Q: What is the target, and where does the binder sit?

A: It is the protein component of ribonuclease P, the enzyme that trims precursor tRNAs, from Alicyclobacillaceae. An antibody Fv is modelled against a patch made mostly of loops. All structures and binding outcomes here are computed; none is measured.

Q: The target sequence is MQSQHRLKDSRDFRRVFRKGKSFASGRLVLYYCDNRVARVRVGFSISRKVGKAVVRNRLKRLLRAIFQRWLDELGDQPLDIVVVCRANAADADFHDLEREVERLLKKAKLLPQEAGDERP

The starting Fv, with heavy chain (HC) and light chain (LC) each numbered sequentially, is VH: QVQLVQSGAEVKKPGASVKVSCKASGYDIYFGSVNWMRQAPGQGLEWMGWIIPPLGKITYADKFQGRVTFTLDTSISTAYMELSRLRSDDTAVYYCARLNVIIRRNDNLNIWGQGTLVTVSS VL: DVVMTQSPLSLPVTLGQPASISCRSSQSLQLSEDDSQLHWYLQKPGQSPQLLIYEASNRASGVPDRFSGSGSGTDFTLKISRVEAEDVGVYYCMQRLFLYSTFGQGTKLEIK

Folding the sequences together gives this model.
């Protein structure tokens, strides 16, 4: 994930947490709000409660790879996203996180939903 | 195939309004930005503004503020640009476009409509 | 407002020769150290504009490698290493700094 799509400034994280809408899954919470730039930026908030640095860095790498898939669909919007890992994310694999991210983005109406995804 | 298809040419009198449509096919227009540009005969491109549906955001270029309105009908995947109080110098080809920076290999997310000629004459 | 200035405005070129187009902005287009908000478009005769170069130096999909972009800050250049007949048209630089975009005046490239 290129540097231009990374949310880095602590002031931006605080703004997204304060102002943004939120959606939760079993392992993740997704926050989002508008920004002042013509691009999507994604940040990850992974507290020490989730694990040691090796675990937190692995989760960050996985989430960056997952969001790389969605940047095309999101990338023309002035959109800041913060993903918070809950403690039970520590042992999640790529596919667990991928499914949860996709579900959260669809629930947030940032991605189109397929007819069968959430309906009987 | 992703594309933007615009309404046909229009001839208007000064003081009237024009509404140009821009239909997205191959994707849902709700999930993309829509930019509007114009190009007067023999002149360069001029950005008019954009609408970002998931964020509910609209930005109008200062020059057009107060005369232009962007709207969206998501049920038919169509964006609209309405320009009011037309003058002869509003004669131009009007374009809609999705101006994404290309992020993925083999995808082109920078797509322009074919243009709509609007002629304003007495 | 960010003013974009292109030069030259008219560029007659012999087939097979190089061409160079300059674009200057009234303020820096760096959003971050690696991020230039400067893009190049080509409008061929009778067509809608098409993206050539994004973020100063990245070729769009399907754009031949004879096209290259360079520059940062306020000064940007589009180069064509060997002009072909299909390169005829008007070239625009465009900035998208924050939520407002501006085009340069255009450079008309013609075969002489």
């Amino acid at each position: 994930m290129q540097s231009q799509h990374r949310l880095k400034d602590s002031r931006d994280f605080r703004r997204v947490f304060r102002k943004g809408k939120s959606f939760a899954s079993g392992r993740l919470v997704l926050y989002y709000c508008d920004n002042r730039v013509a691009r999507v930026r994604v940040g990850f908030s992974i507290s020490r409660k989730v694990g040691k640095a090796v675990v937190r860095n692995r989760l960050k790498r996985l989430l960056r790879a997952i969001f790389q898939r969605w940047l095309d669909e999101l990338g023309d919007q002035p959109l800041d996203i913060v993903v918070v890992c809950r403690a039970n994310a520590a042992d999640a694999d790529f596919h667990d996180l991928e499914r949860e991210v996709e579900r959260l983005l669809k629930k947030a109406k940032l991605l189109p939903q397929e007819a069968g995804d959430e309906r009987p | 195939q992703v594309q933007l298809v615009q309404s046909g040419a229009e001839v208007k009198k000064p003081g009237a309004s024009v509404k140009v449509s821009c239909k997205a096919s191959g994707y849902d227009i709700y999930f993309g930005s829509v930019n509007w540009m114009r190009q007067a005969p023999g002149q360069g491109l001029e950005w008019m503004g954009w609408i970002i549906p998931p964020l509910g955001k609209i930005t109008y270029a200062d020059k057009f503020q107060g005369r232009v309105t962007f709207t969206l009908d998501t049920s038919i995947s169509t964006a609209y640009m309405e320009l009011s109080r037309l003058r002869s110098d509003d004669t131009a080809v009007y374009y809609c476009a999705r101006l994404n920076v290309i992020i993925r290999r083999n995808d082109n997310l920078n797509i322009w409509g074919q243009g709509t000629l609007v002629t304003v004459s007495s | 407002d960010v003013v974009m200035t292109q030069s030259p405005l008219s560029l007659p070129v012999t087939l097979g020769q190089p061409a160079s187009i300059s674009c200057r902005s009234s303020q820096s287009l760096q959003l971050s150290e690696d991020d230039s908000q400067l893009h190049w478009y080509l409008q061929k005769p009778g067509q809608s504009p098409q993206l050539l170069i994004y973020e100063a130096s990245n070729r769009a999909s399907g754009v031949p490698d004879r096209f290259s972009g360079s520059g940062s800050g306020t000064d940007f250049t589009l180069k064509i290493s060997r002009v072909e007949a299909e390169d005829v048209g008007v070239y625009y630089c465009m900035q998208r700094l924050f939520l407002y975009s501006t085009f340069g005046q255009g450079t008309k490239l013609e075969i002489k």

HC Gly32 has no steady target contact, while HC Asn100 hydrogen-bonds to the target's Asp72 backbone and touches Asp76. Does HC G32S/N100D give better predicted affinity?

A: No, about equal, so the start remains the parent, the design being built on. Ser32 stays uninvolved. The pose shifts, and HC Asp100 and Val101 hydrogen-bond to target Asp76, though repulsion between the aspartates may cancel any benefit.

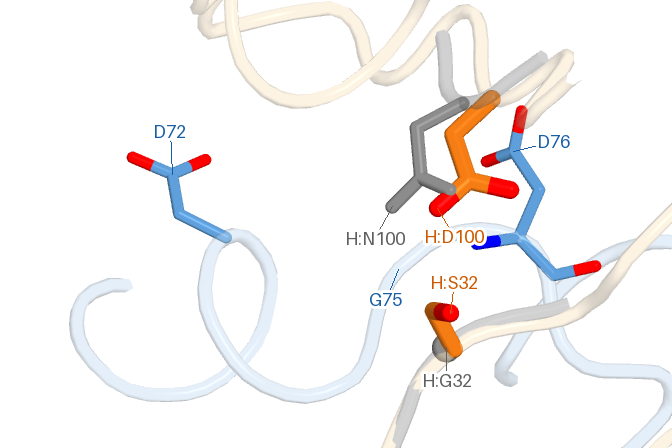
HC G32S/N100D, with old side chains gray, new ones orange, and target Asp72, Gly75 and Asp76 blue. Dashes in these pictures mark polar contacts in a single prediction; the text goes by what most predictions agree on, which may be fewer bonds.

Q: LC Arg96 rests against target Ala38. What's the verdict on LC R96L with HC G32N?

A: Unfavourable, with far weaker predicted binding. The candidate cannot be placed reliably on the target, and either mutation could be responsible.

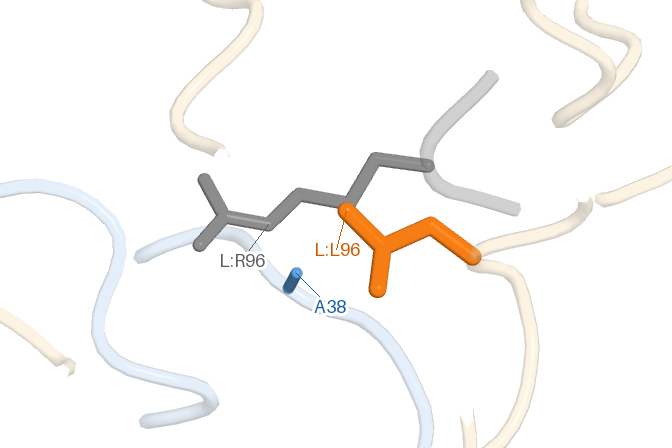
LC R96L beside target Ala38.

Q: HC Asn106 makes no lasting contact. Does HC N106K leave predicted binding unchanged?

A: Yes, essentially unchanged, probably because the lysine also fails to engage. The parent stays.

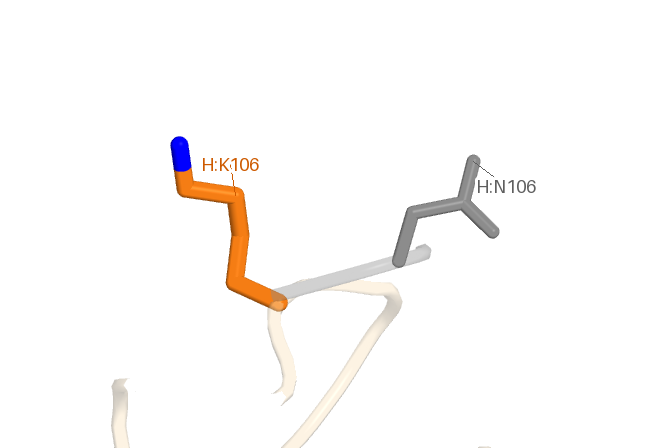
HC N106K, with the old binder laid onto the new pose and no target residue close enough to draw.

Q: HC Phe31 lies along target Lys109 to Pro112, and LC Leu99 touches target Arg36 and Pro78. Is HC F31Y with LC L99W expected to keep, gain or lose binding?

A: Likely to lose a great deal. No dependable pose emerges. Both side chains grow, so crowding is possible at either site.

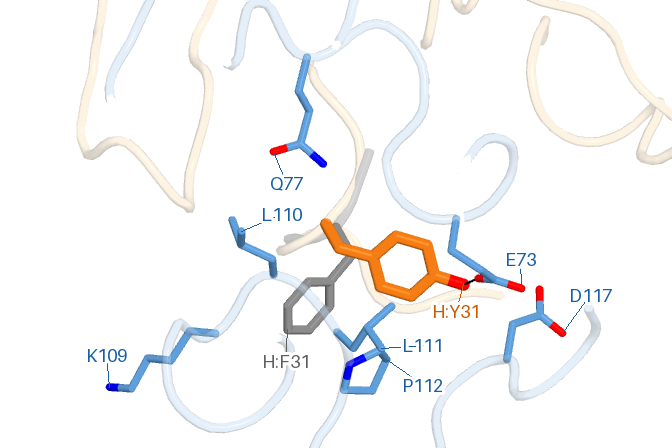
HC F31Y with target residues including Lys109 to Pro112.

Q: LC Phe98 shares a backbone hydrogen bond with target Ala38. If built, would HC F31Y with LC F98N beat the parent?

A: Probably not; it is predicted to fall far short, with its placement uncertain. Tyr31 is again a suspect, but neither candidate isolates it.

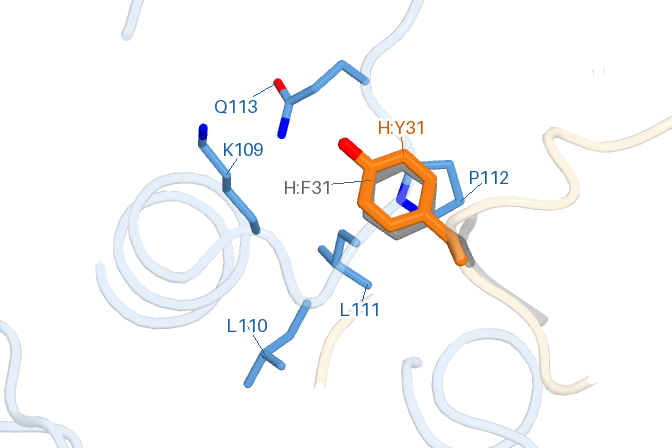
HC F31Y with target Lys109 to Gln113.

Q: HC Ile52 touches target Gln77 and Pro78, while HC Ile102 has no steady partner. Does HC I52Y/I102R improve affinity?

A: Yes, predicted affinity is better, and this becomes the parent. In a shifted pose, Tyr52 meets target Pro78, and Arg102 meets Gly75 despite the like charge of target Arg39 nearby. HC Leu55, Val101 and Arg104 gain contacts with target Leu79, Asp76 and Glu73, respectively. That broader fit may explain the gain, which neither mutation can claim alone.

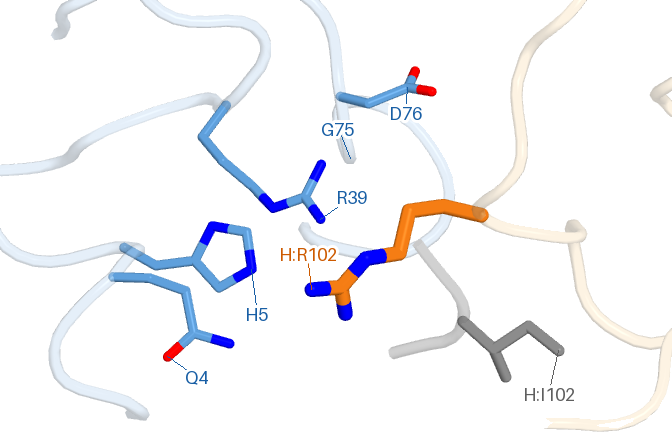
HC I102R among target Gln4, His5, Arg39, Gly75 and Asp76.

Q: LC Phe98 now leans on target Val37. What's the verdict on LC F98Q?

A: Unfavourable, with weaker predicted binding. Glutamine only grazes target Arg36, perhaps offering nothing to replace the lost packing.

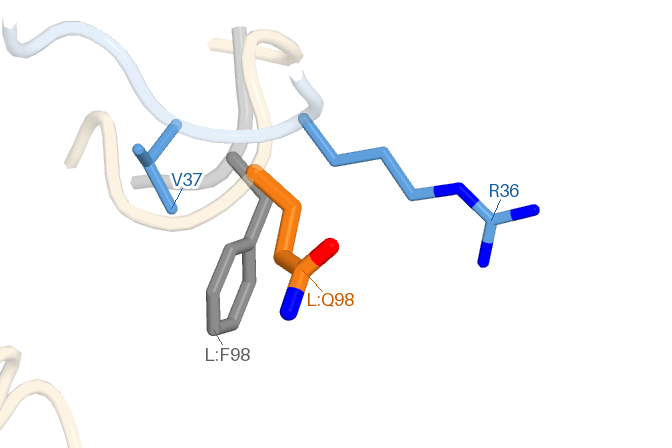
LC F98Q beside target Arg36 and Val37.

Q: HC Arg102 touches target Gly75, and LC Leu99 now contacts target Arg36, Val37, Ala38 and Pro78. Does HC R102G with LC L99Y leave binding unchanged?

A: No, predicted binding drops steeply, with no trustworthy pose. Glycine might loosen its loop, or tyrosine might not fit leucine's place.

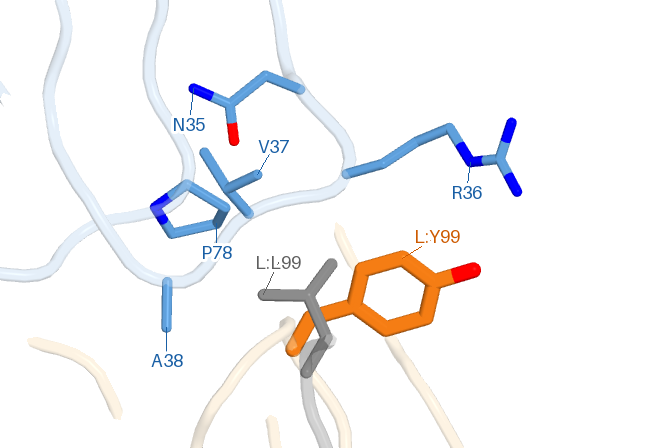
LC L99Y with target Asn35 to Ala38 and Pro78.

Q: HC Tyr30 brushes target Lys109, beside Phe31's patch. Should HC Y30H/F31T keep, gain or lose binding?

A: It is expected to lose binding. His30 packs against target Lys109 and HC Pro54 picks up Leu110, but Thr31 reaches only Leu111 and Pro112. The smaller side chain may cover this largely nonpolar stretch too poorly.

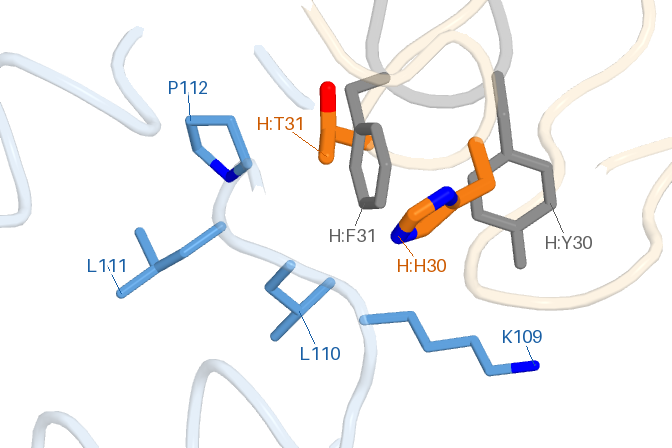
HC Y30H/F31T against target Lys109 to Pro112.

Q: Would LC L99R, replacing only the leucine between the target's Arg36 loop and Pro78, beat the parent?

A: Probably not; the prediction puts it far behind, without a settled pose. A long, charged side chain presumably suits this nook badly, especially beside target Arg36.

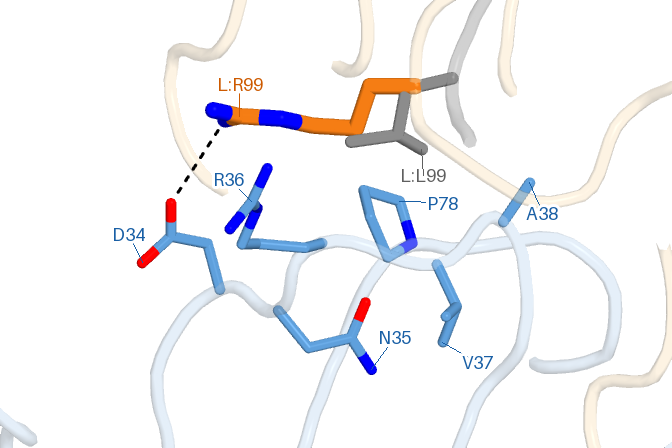
LC L99R with target Asp34 to Ala38 and Pro78.

Q: Back at the aromatic pair facing the target's Lys109 loop, does HC Y30W/F31M give better affinity?

A: No, far poorer predicted affinity. Trp30 contacts target Lys109 and Gln113, while Met31 holds only Leu111 and Pro112. Added bulk next door apparently cannot replace the phenyl ring.

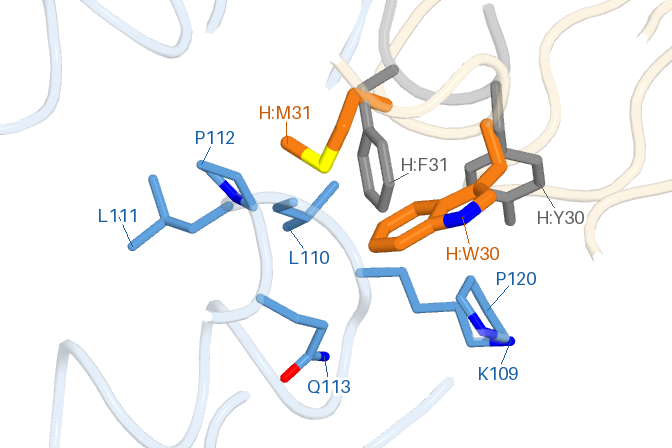
HC Y30W/F31M with target Lys109 to Gln113 and Pro120.

Q: What's the verdict on HC F31M alone, on that same patch?

A: Unfavourable, with weaker predicted binding. Methionine keeps target Lys109, Leu111 and Pro112 but loses Leu110, suggesting that a flat ring fits better. The milder loss implies that Trp30 added harm in the previous candidate.

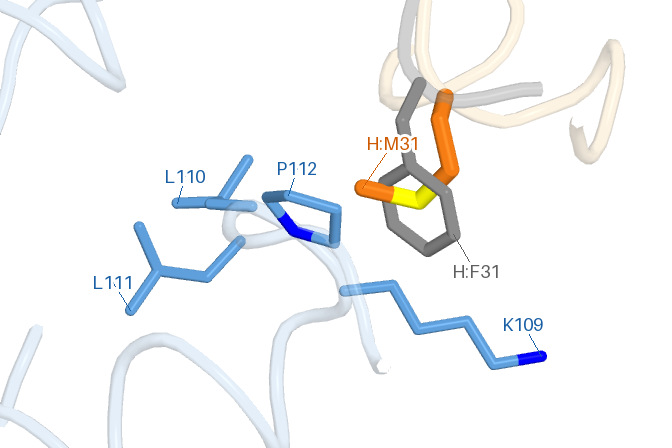
HC F31M against target Lys109 to Pro112.

Q: In this parent, LC Arg96 forms a salt bridge with target Asp76. Does LC R96Y leave binding unchanged?

A: No, computed binding falls sharply. Tyrosine touches target Ala38, but the bridge is gone. LC Phe98 and Leu99 both lose target Val37, and Leu99 also loses Ala38. Arginine probably supplies a matching charge and helps seat its loop.

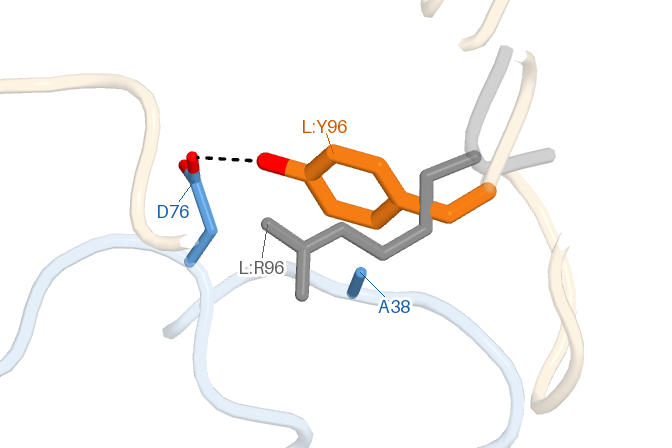
LC R96Y with target Ala38 and Asp76.

Q: HC Tyr52 sits on target Pro78, and HC Arg105 skims target Glu118. Is HC Y52L/R105H expected to keep, gain or lose binding?

A: Likely to lose it by a wide margin. Aromatic rings often pack well on proline, but with paired mutations and no reliable pose, that explanation is tentative.

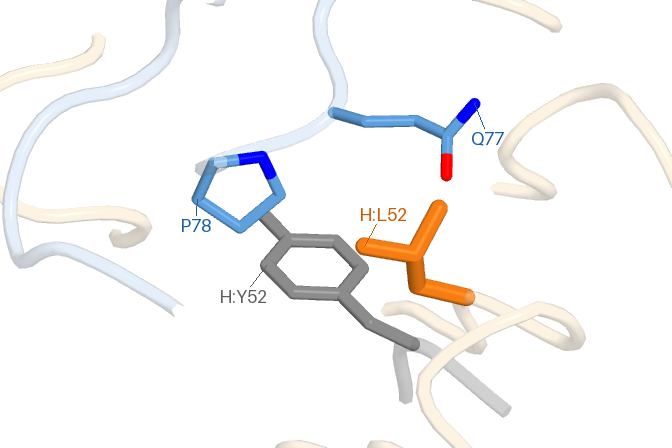
HC Y52L beside target Gln77 and Pro78.

Q: Would LC F98T, replacing the ring on target Val37, beat the parent?

A: Most likely, yes; predicted binding improves, making this the parent. Threonine only brushes target Arg36 to Ala38. Elsewhere, HC Trp50 gains target Ala38, LC Gln37 packs against Arg39, and LC Asp35 trades its Arg39 salt bridge for a hydrogen bond to Gln4. LC Leu31 loses target Val37, and HC Arg102 no longer crowds Arg39's charge. Since glutamine hurt here, threonine's short, branched shape may be what permits this resettling.

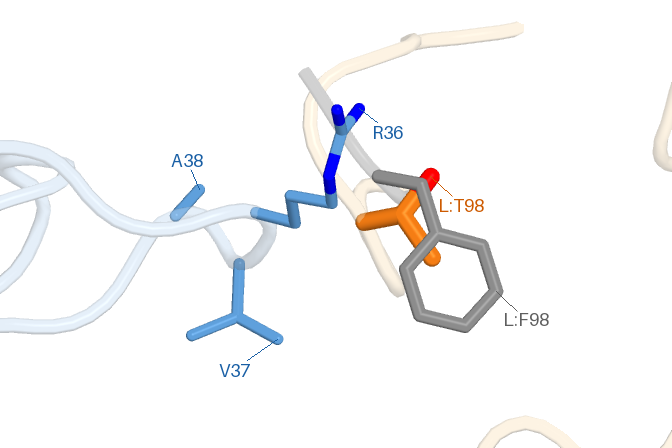
LC F98T beside target Arg36, Val37 and Ala38.

Q: LC Asp35 both packs against and hydrogen-bonds to target Gln4. Does LC D35L give better affinity?

A: No, poorer predicted affinity. Leucine keeps the packing but cannot form the hydrogen bond, and LC Gln37 stops packing against target Arg39. These losses seem to outweigh a new salt bridge from HC Arg105 to target Glu73.

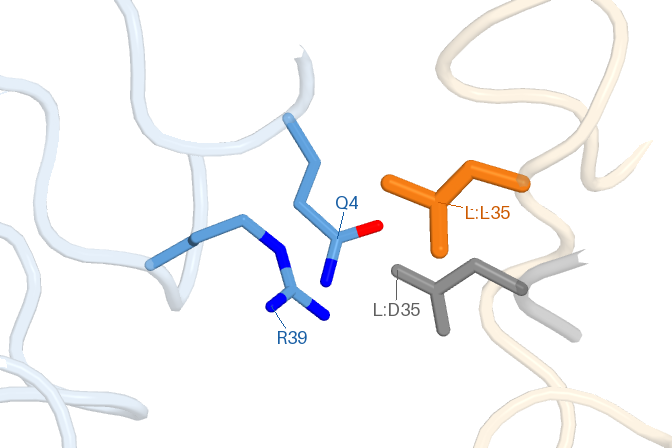
LC D35L with target Gln4 and Arg39.

Q: LC Gln37 lies against target Arg39 and hydrogen-bonds to it. What's the verdict on LC Q37A?

A: Favourable: predicted binding improves, and the mutation is kept. Alanine scarcely reaches Arg39. Target Gln4 gains a hydrogen bond from LC Glu55 while losing packing from LC Asp35, and LC Leu99 swaps target Val37 for Ala38. Extra room may let the neighbours settle, though the contacts don't fully explain the gain.

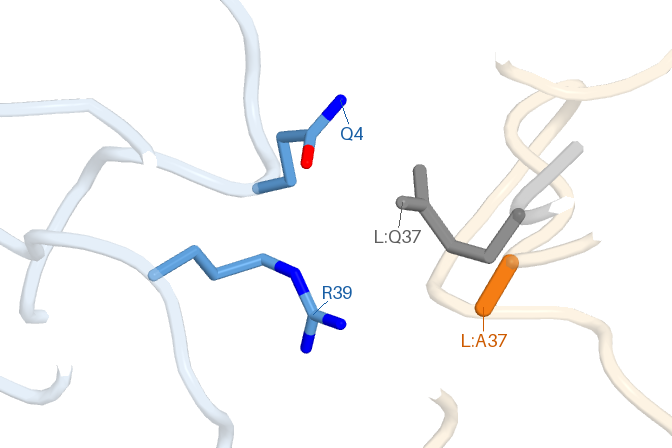
LC Q37A with target Gln4 and Arg39.

Q: Which candidate ranks highest overall?

A: The one carrying HC I52Y/I102R and LC Q37A/F98T, predicted to bind far better than the start, with a confidently modelled interface. Its sequence is VH: QVQLVQSGAEVKKPGASVKVSCKASGYDIYFGSVNWMRQAPGQGLEWMGWIYPPLGKITYADKFQGRVTFTLDTSISTAYMELSRLRSDDTAVYYCARLNVRIRRNDNLNIWGQGTLVTVSS VL: DVVMTQSPLSLPVTLGQPASISCRSSQSLQLSEDDSALHWYLQKPGQSPQLLIYEASNRASGVPDRFSGSGSGTDFTLKISRVEAEDVGVYYCMQRLTLYSTFGQGTKLEIK

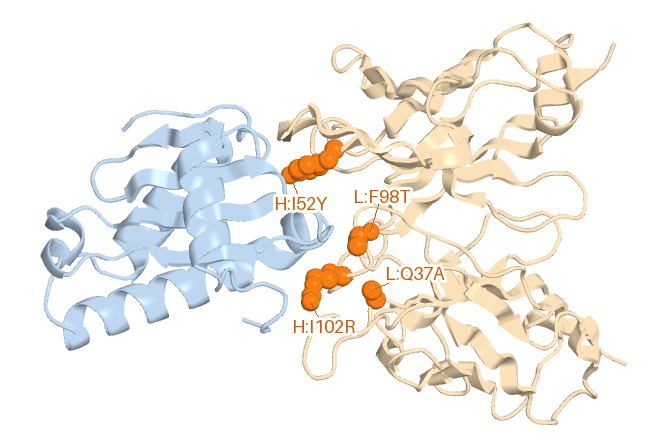
The whole final complex, with the target pale blue, the binder pale orange, and side chains that differ from the start as orange spheres.

Q: So what does this target want from a binder?

A: The predictions favour well-fitted hydrophobic packing: phenylalanine at HC 31 along target Lys109 to Pro112, leucine at LC 99 against the Arg36 loop, and aromatic HC Trp50 and Tyr52 around Pro78.

They also favour polar partners around that packing. LC Asp35 and Glu55 hydrogen-bond to target Gln4, HC Lys57 pairs with Asp34, and HC Arg102 ends up bonding to Gln2 and His5, though its contribution is not separated from Tyr52's. Arginine is preferred at LC 96, even though its final contact is a backbone hydrogen bond to target Arg39. Small side chains do best at LC 37 and 98, namely alanine and threonine.

The predictions argue against methionine at HC 31, leucine at LC 35, tyrosine at LC 96, glutamine at LC 98 and arginine at LC 99. Large aromatics at LC 99 also look risky, though they appear only alongside other mutations.